# Reading the interface between a minibinder and a TetR-type protein

The starting design is an 86-residue helical minibinder that rests its second, third and fourth helices against a mostly helical surface. That surface belongs to the target, an HTH tetR-type domain-containing protein from Pseudomonadota.

Target sequence: MPRVSREQADKNRAVIEAASARLFKEHGLNGVSVVDIMATAGLTHGGFYGHFESKDELAAIACAQAFEESVTRWRALTRDGADEQSLIDALAKHYLNPAQRDRPGLSCAAAGFAVDVGREAADKPIRGAYLRGIRSMIDVLMSFSSARRSRKVRQRAIARLSMLIGALTLARAVRDDPLSDEILASAREALHADIA

Starting binder: MSEREERDLRFFLSFFRAVVAVAEKEGKEGELREFLREVANAKSLESKIGKVYYFGSMFQNDPRLALPLEEYKKFDRELDEERRRR

Co-folded model of the target and the binder:
């Protein structure tokens, strides 16, 4: 029946997208094959081209979905916050910690895709997906402020995002040294002290 | 208690139970302890559900969490729509 077949096809597509987002974040865009993605999804690799035209298309879709999940997690985390300081503190506490550092495949899309996307050619569709995702995360950070959306509110949001991503990325790069924990702690402290 | 509050409470309890079970299986004792503290300290049912989602999303590939993680997305959308109607 067409509706049952379409429903199963939509589920298979979603599983491929989730598997690819995790694998790309864990191993980089060039470290993951279509065969690996389909095996991780539990599907035959012959079905890939029924869902996607290319690995590049899938990477952009997976990136966009990973950002949607990251934004959802940020909103879920920050529901109790009554003021900007408490919202930033909650986010810094839960973003800059060993769990996020040690499991890149299950963590923030912004940090997870940044370096690989930066290496992609300008015409690759993941470049646009990443940009739109970063804009969405800036919007979340701007929403923490009760002030009108101004240039200063935006500048602070961008700076905070940069610190969150940068600290997590650096901490991952040196994860087997005590400096890793020091980077995470220093960034959390800096975000806590960042009061307008 | 309203019908919506009863539904949200049932969702919270089933989702919370599932996430705890997965976290225990994964050996995440320290993270689980902090999660439990945060749920206990959250001031509203909506905030408690959010904490469960945040922690549970760390295990998003576990099939036991597929349905409740998807159900949370509907819950989040409903809250966002309510905010916009103001």

Every structure and every effect on binding described here comes from computer prediction, and none from measurement.

The binder's helix 3 lays Tyr53 and Tyr54 against target Arg73 and its neighbours, while helix 4 adds Tyr72. Around these rings, binder Glu34 and Glu38 form salt bridges with target Lys93, and binder Asp76 pairs with target Arg75 and Arg79.

Each candidate makes one or two swaps in the reference, meaning the best binder so far, and replaces it only by coming out ahead.

## Helix 3 and the loop before it

Binder Met58, on helix 3, only grazes target Arg103 and Leu106. What does Met58Arg do?

Result: Predicted binding is reduced, and the candidate has no reliable placement on the target. A positive charge so near target Arg103 may be repelled.

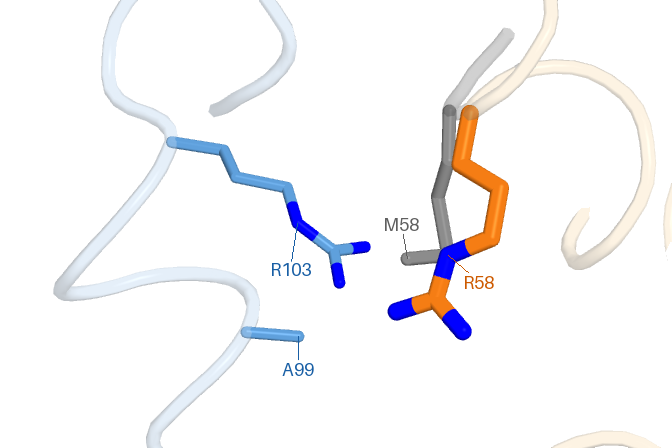
Met58Arg beside target Ala99 and Arg103, with the old side chain gray, the new one orange and target residues blue. Throughout, dashed lines are the polar contacts of just the one model drawn; the discussion ignores those that don't recur across predictions.

In the loop before helix 3, binder Ala42 brushes target Asp80. How does Ala42Lys fare?

Result: It comes out behind in the prediction, with its position on the target uncertain. Lysine could in principle pair with aspartate, and the contacts do not explain the loss.

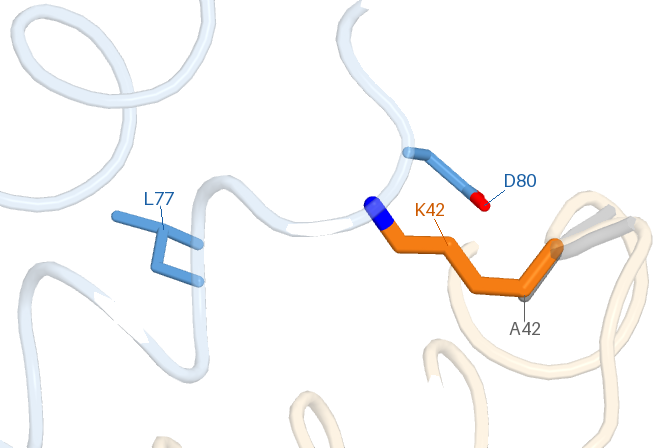
Ala42Lys, overlaid on the reference pose, with target Leu77 and Asp80.

## Helix 4 and the target's arginines

The binder has its own Asp80, on helix 4, which makes no lasting contact with the target. Does Asp80Glu matter?

Result: The swap is predicted to stabilize the complex, and this candidate becomes the reference. Glu80 lies against target Arg75 and forms a salt bridge with it, probably because one more methylene brings the charge within reach.

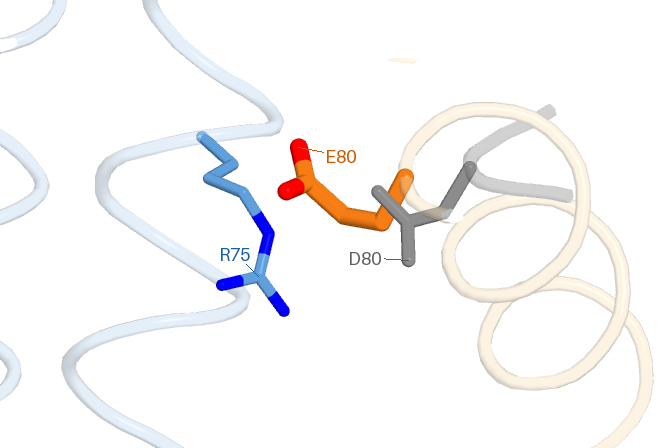
Binder swap Asp80Glu with target Arg75.

On the same helix, Tyr72 rests on target Thr72 and Ala76 and hydrogen-bonds to target Arg79. What follows from Tyr72Glu?

Result: Predicted binding is greatly reduced, and no dependable bound arrangement emerges. Although an arginine is nearby, glutamate likely cannot replace the broad packing surface of the ring.

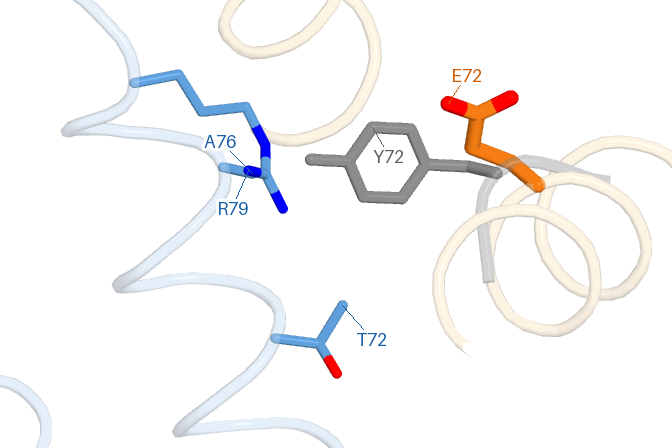
Tyr72Glu, overlaid on the reference pose, with target Thr72, Ala76 and Arg79.

Binder Asn61, in the loop after helix 3, makes only slight contact with target Arg22. What about Asn61Glu?

Result: This candidate comes out ahead in the prediction and is the new reference. Glu61 packs against target Arg22 and makes a salt bridge, suggesting that a negative charge suits this spot better than a neutral amide.

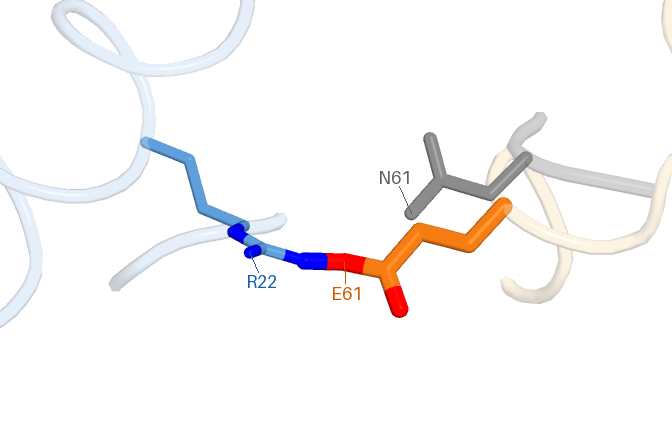
Asn61Glu with target Arg22.

## Helices 2 and 3

Binder Tyr54 nestles against target Arg73, Leu77 and His94, and hydrogen-bonds to that histidine's backbone. How does a different ring do in Tyr54His?

Result: The swap is predicted to destabilize the complex severely, leaving no trustworthy pose. Histidine is smaller and more polar, so it probably cannot both fill the space and reach the backbone.

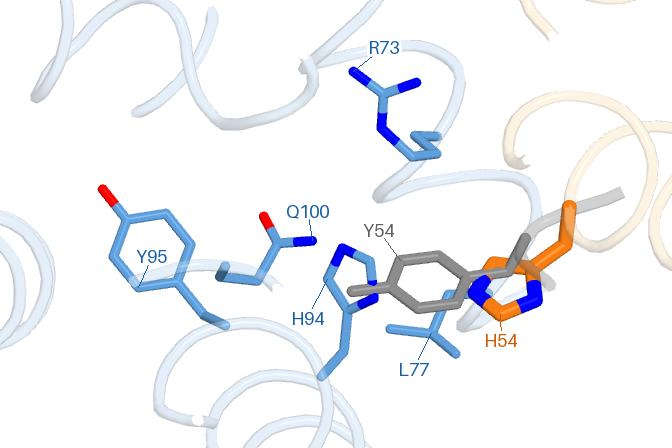
Tyr54His among target Arg73, Leu77, His94, Tyr95 and Gln100.

Binder Glu34, on helix 2, pairs with target Lys93, while Ser47, on helix 3, touches and hydrogen-bonds to target Asp80. What happens with Glu34Trp and Ser47His together?

Result: The candidate falls far behind in the prediction and cannot be placed with confidence. Losing the salt bridge or crowding the serine's site could be responsible, but the pair does not separate the two.

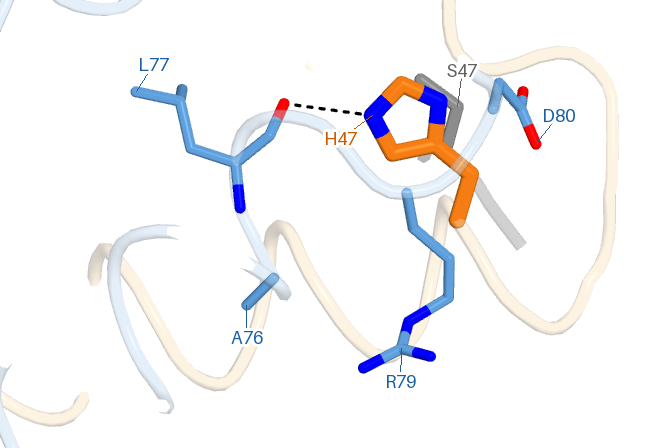
Ser47His with target Ala76, Leu77, Arg79 and Asp80.

## Helix 4 beside target Arg75 and Arg79

Binder Leu79 leans on target Arg79. What is the effect of Leu79Val?

Result: Predicted binding is reduced. Valine hardly reaches the arginine, which suggests that leucine's extra length supplies useful packing. Even a charged residue such as arginine has a carbon stem that can accept a nonpolar neighbour.

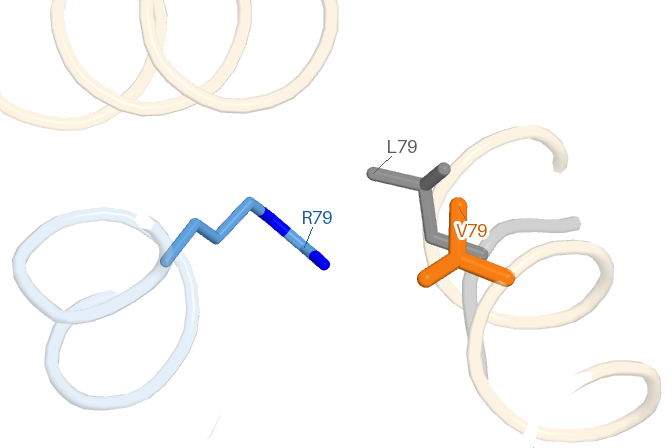
Binder swap Leu79Val with target Arg79.

Next door, binder Glu80 packs against target Arg75 and pairs with its charge. With Glu61 now in the binder, what does the reverse swap Glu80Asp do?

Result: It comes out behind in the prediction, so glutamate stays. Aspartate still touches target Arg75 but makes no salt bridge, again pointing to reach as the difference.

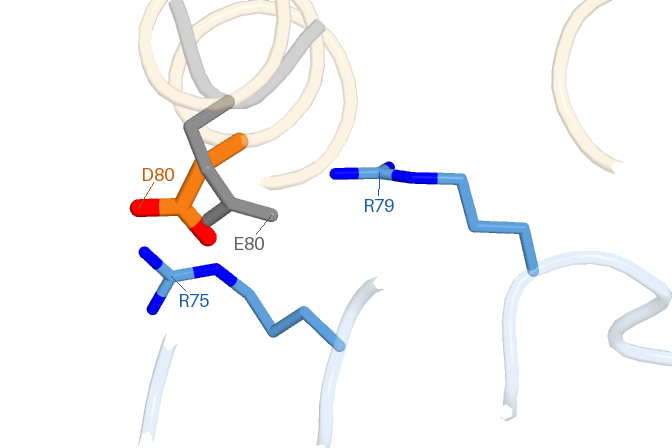
Glu80Asp with target Arg75 and Arg79.

## In and around helix 3

Binder Lys51 hydrogen-bonds to the backbone of target Leu77. How does Lys51Met compare?

Result: Predicted binding is improved, and Met51 joins the reference. It packs against target Leu77, where a nonpolar side chain plausibly fits better than a charged one. Elsewhere, binder Lys43 gains packing with target Asp80 and binder Tyr53 loses it with target Ala76, so the effect may not be purely local.

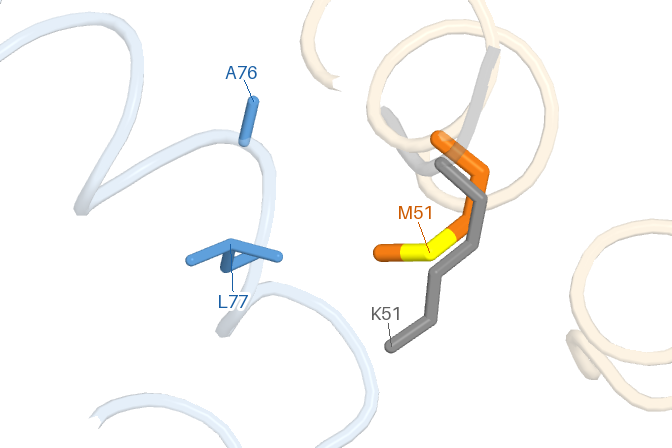
Lys51Met with target Ala76 and Leu77.

The binder's loop residue Lys43 now rests on target Asp80, and also hydrogen-bonds to it through its own backbone. Does Lys43Arg make a difference?

Result: Predicted binding is essentially unchanged, and the reference keeps lysine. Arginine retains both contacts and adds a hydrogen bond to the backbone of target Asp80, which apparently contributes little.

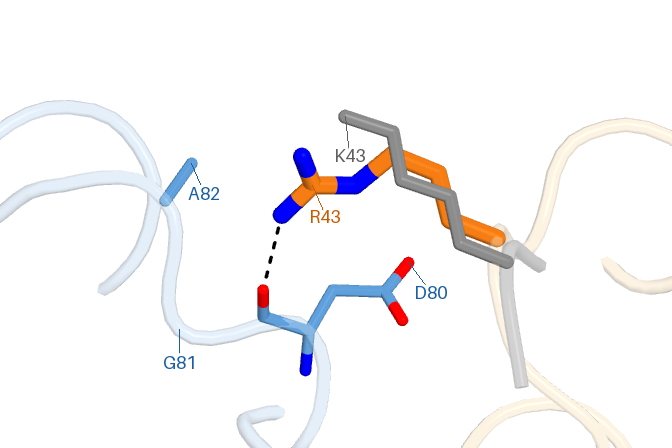
Lys43Arg with target Asp80, Gly81 and Ala82.

Binder Tyr54 still sits against target Arg73, Leu77 and His94, and the backbone of binder Met58 now hydrogen-bonds to target Arg103. What comes of Tyr54Asp with Met58Gln?

Result: The pair is predicted to destabilize the complex greatly, and no convincing pose is found. Removing the ring is the likelier cause, given Tyr54His, although glutamine may contribute.

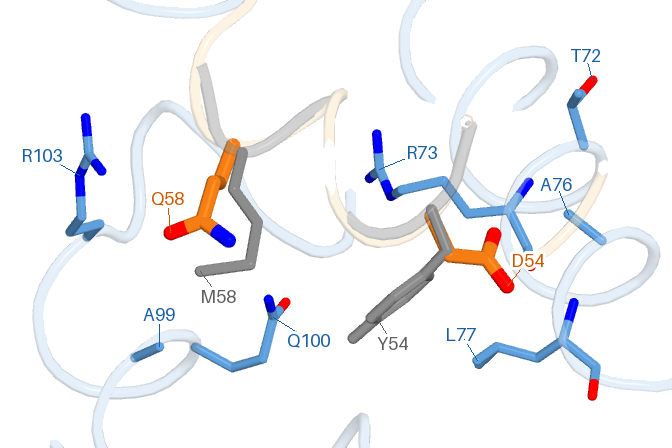
Tyr54Asp and Met58Gln, overlaid on the reference pose, with target residues including Arg73, Leu77, Gln100 and Arg103.

Binder Glu46, early in helix 3, skims target Arg79. What does shortening it through Glu46Asp do?

Result: The candidate comes out about level in the prediction and is not carried forward. Aspartate makes the same faint contact, so this position probably bears little load. A salt bridge from binder Lys73 to target Glu69 disappears without evident cost.

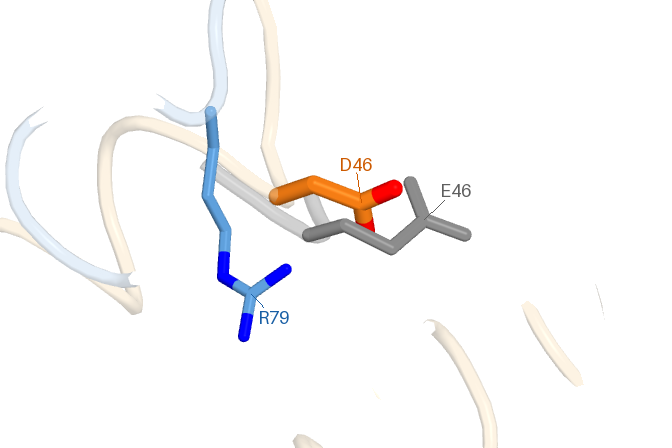
Glu46Asp with target Arg79.

Binder Ser47 sits against target Asp80 and hydrogen-bonds to it. How does Ser47Arg fare?

Result: Predicted binding is reduced. Arg47 instead lies on target Arg79 and bonds to its backbone. Binder Lys43 loses its contacts with target Asp80, binder Met58 loses its bond to target Arg103, and binder Glu46 ends up near the like charge of target Asp80. The long side chain seems to unsettle an arrangement that serine allows.

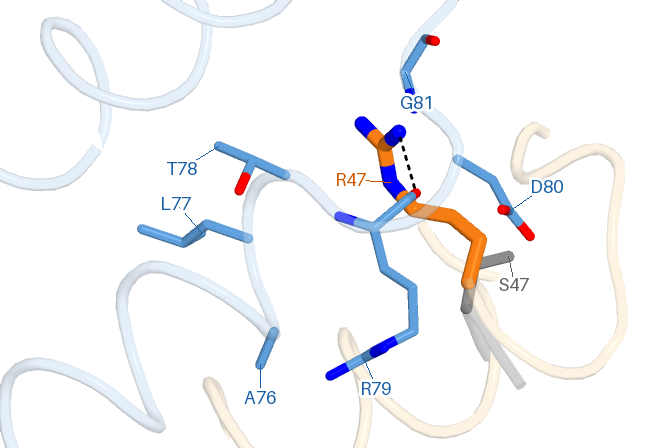
Ser47Arg with the target stretch from Ala76 to Gly81.

## Polar contacts and aromatic packing across the interface

Binder Glu34 forms a salt bridge with target Lys93, and binder Lys43 touches and hydrogen-bonds to target Asp80. What do Glu34Pro and Lys43His do together?

Result: Predicted binding drops sharply, with no reliable placement. Proline removes the charge and may distort helix 2, while histidine may disturb the loop. Neither swap can be singled out.

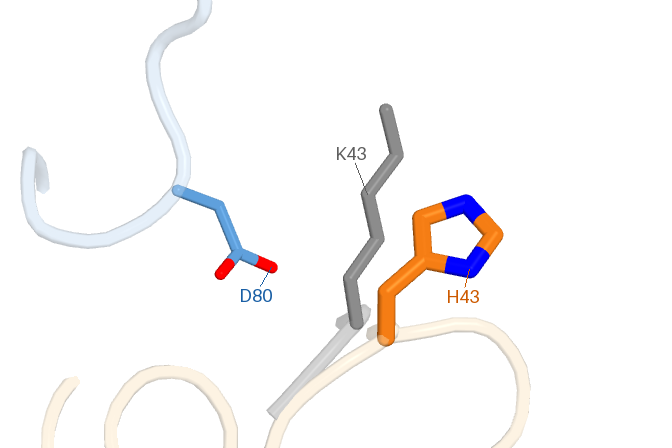
Lys43His, overlaid on the reference pose, with target Asp80.

Binder Tyr72 covers target Thr72 and Ala76 and hydrogen-bonds to target Arg79. How does a nonpolar replacement, Tyr72Leu, perform?

Result: It comes out far behind in the prediction, and its bound position is unresolved. Since glutamate and leucine both fare badly, the site probably needs tyrosine's flat ring, its hydroxyl, or both.

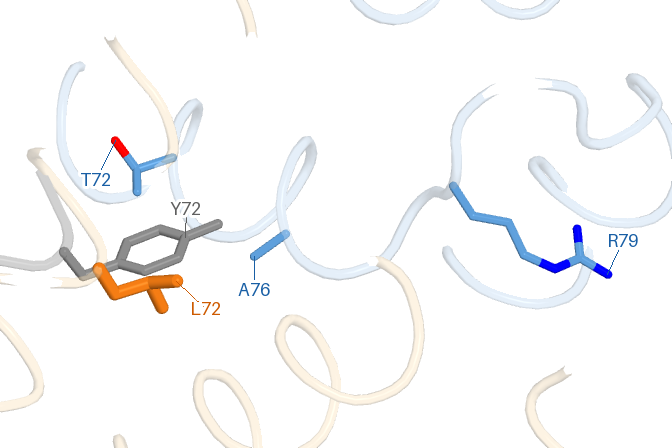
Tyr72Leu with target Thr72, Ala76 and Arg79.

On helix 3, Ser47 bonds to target Asp80, while binder Tyr54 meets target Arg73, Leu77 and His94. What is the outcome of Ser47Glu with Tyr54Asp?

Result: These swaps are predicted to destabilize the complex strongly, and no credible pose remains. The ring is gone and an acid is placed near target Asp80. Either could hurt, and their shares are unknown.

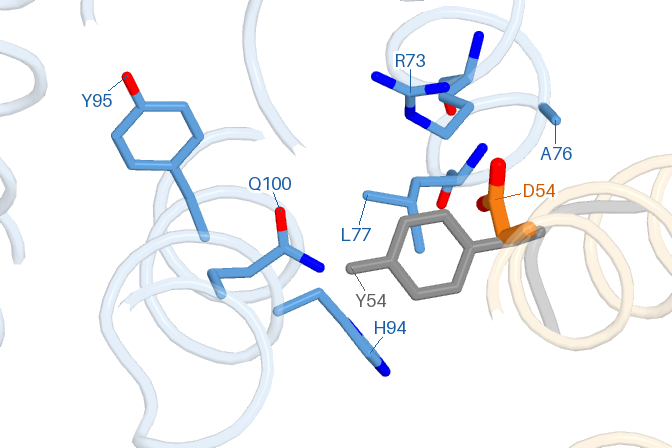
Tyr54Asp, overlaid on the reference pose, with target residues including Arg73, Leu77 and His94.

Binder Met51 presses on target Leu77, and binder Glu61 has both packing and a salt bridge with target Arg22. What happens with Met51Leu and Glu61Asp?

Result: Predicted binding is improved, and both swaps enter the reference. Leu51 lightly touches target Ala76 and Leu77, while binder Asp61 keeps the salt bridge without the packing. Binder Met58 loses its backbone bond to target Arg103. These sparser contacts do not explain the gain, and neither swap can take the credit alone.

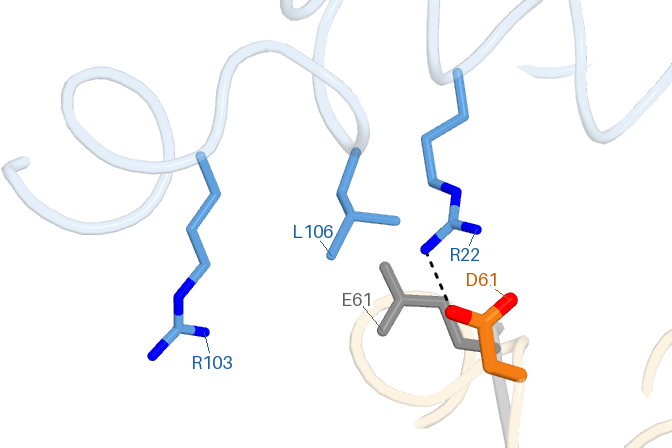
Glu61Asp with target Arg22, Arg103 and Leu106.

## What the target wants from a binder

The best design overall carries Lys51Leu, Asn61Asp and Asp80Glu, and comes out far ahead of the start in the prediction, with a confidently modelled interface.

Best binder: MSEREERDLRFFLSFFRAVVAVAEKEGKEGELREFLREVANAKSLESKIGLVYYFGSMFQDDPRLALPLEEYKKFDRELEEERRRR

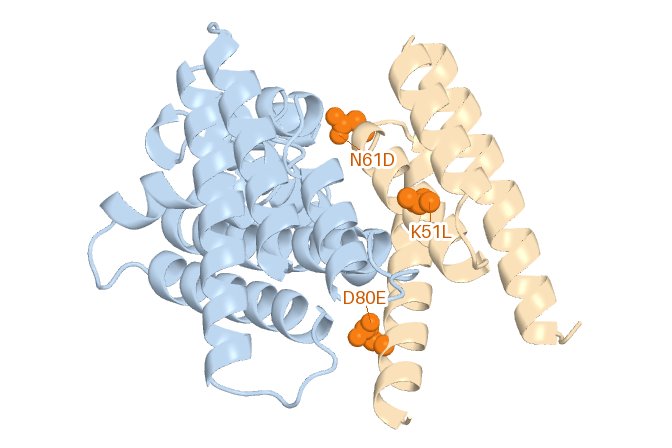
The whole final complex, with the target pale blue, the binder pale orange and the side chains that differ from the start as orange spheres.

The predictions favor tyrosines at binder positions 54 and 72, where each combines packing with hydrogen bonding. Every candidate that replaces either falls far behind. Around them, the preference is for leucine over valine at 79, a nonpolar methionine or leucine at 51, and a small, hydrogen-bonding serine at 47.

They also favor acids that can reach the target's positive charges: glutamate at binder position 80 for target Arg75, and either acid at 61 for target Arg22. Binder Glu34, Glu38 and Asp76 keep their salt bridges in the best design, though no candidate isolates their contributions.

The changes to avoid, by these predictions, are losing either tyrosine, shortening binder residues 79 or 80, and introducing lysine at 42 or arginine at 47 or 58. A nearby opposite charge is not enough by itself, because the side chain also has to fit the space and reach its partner.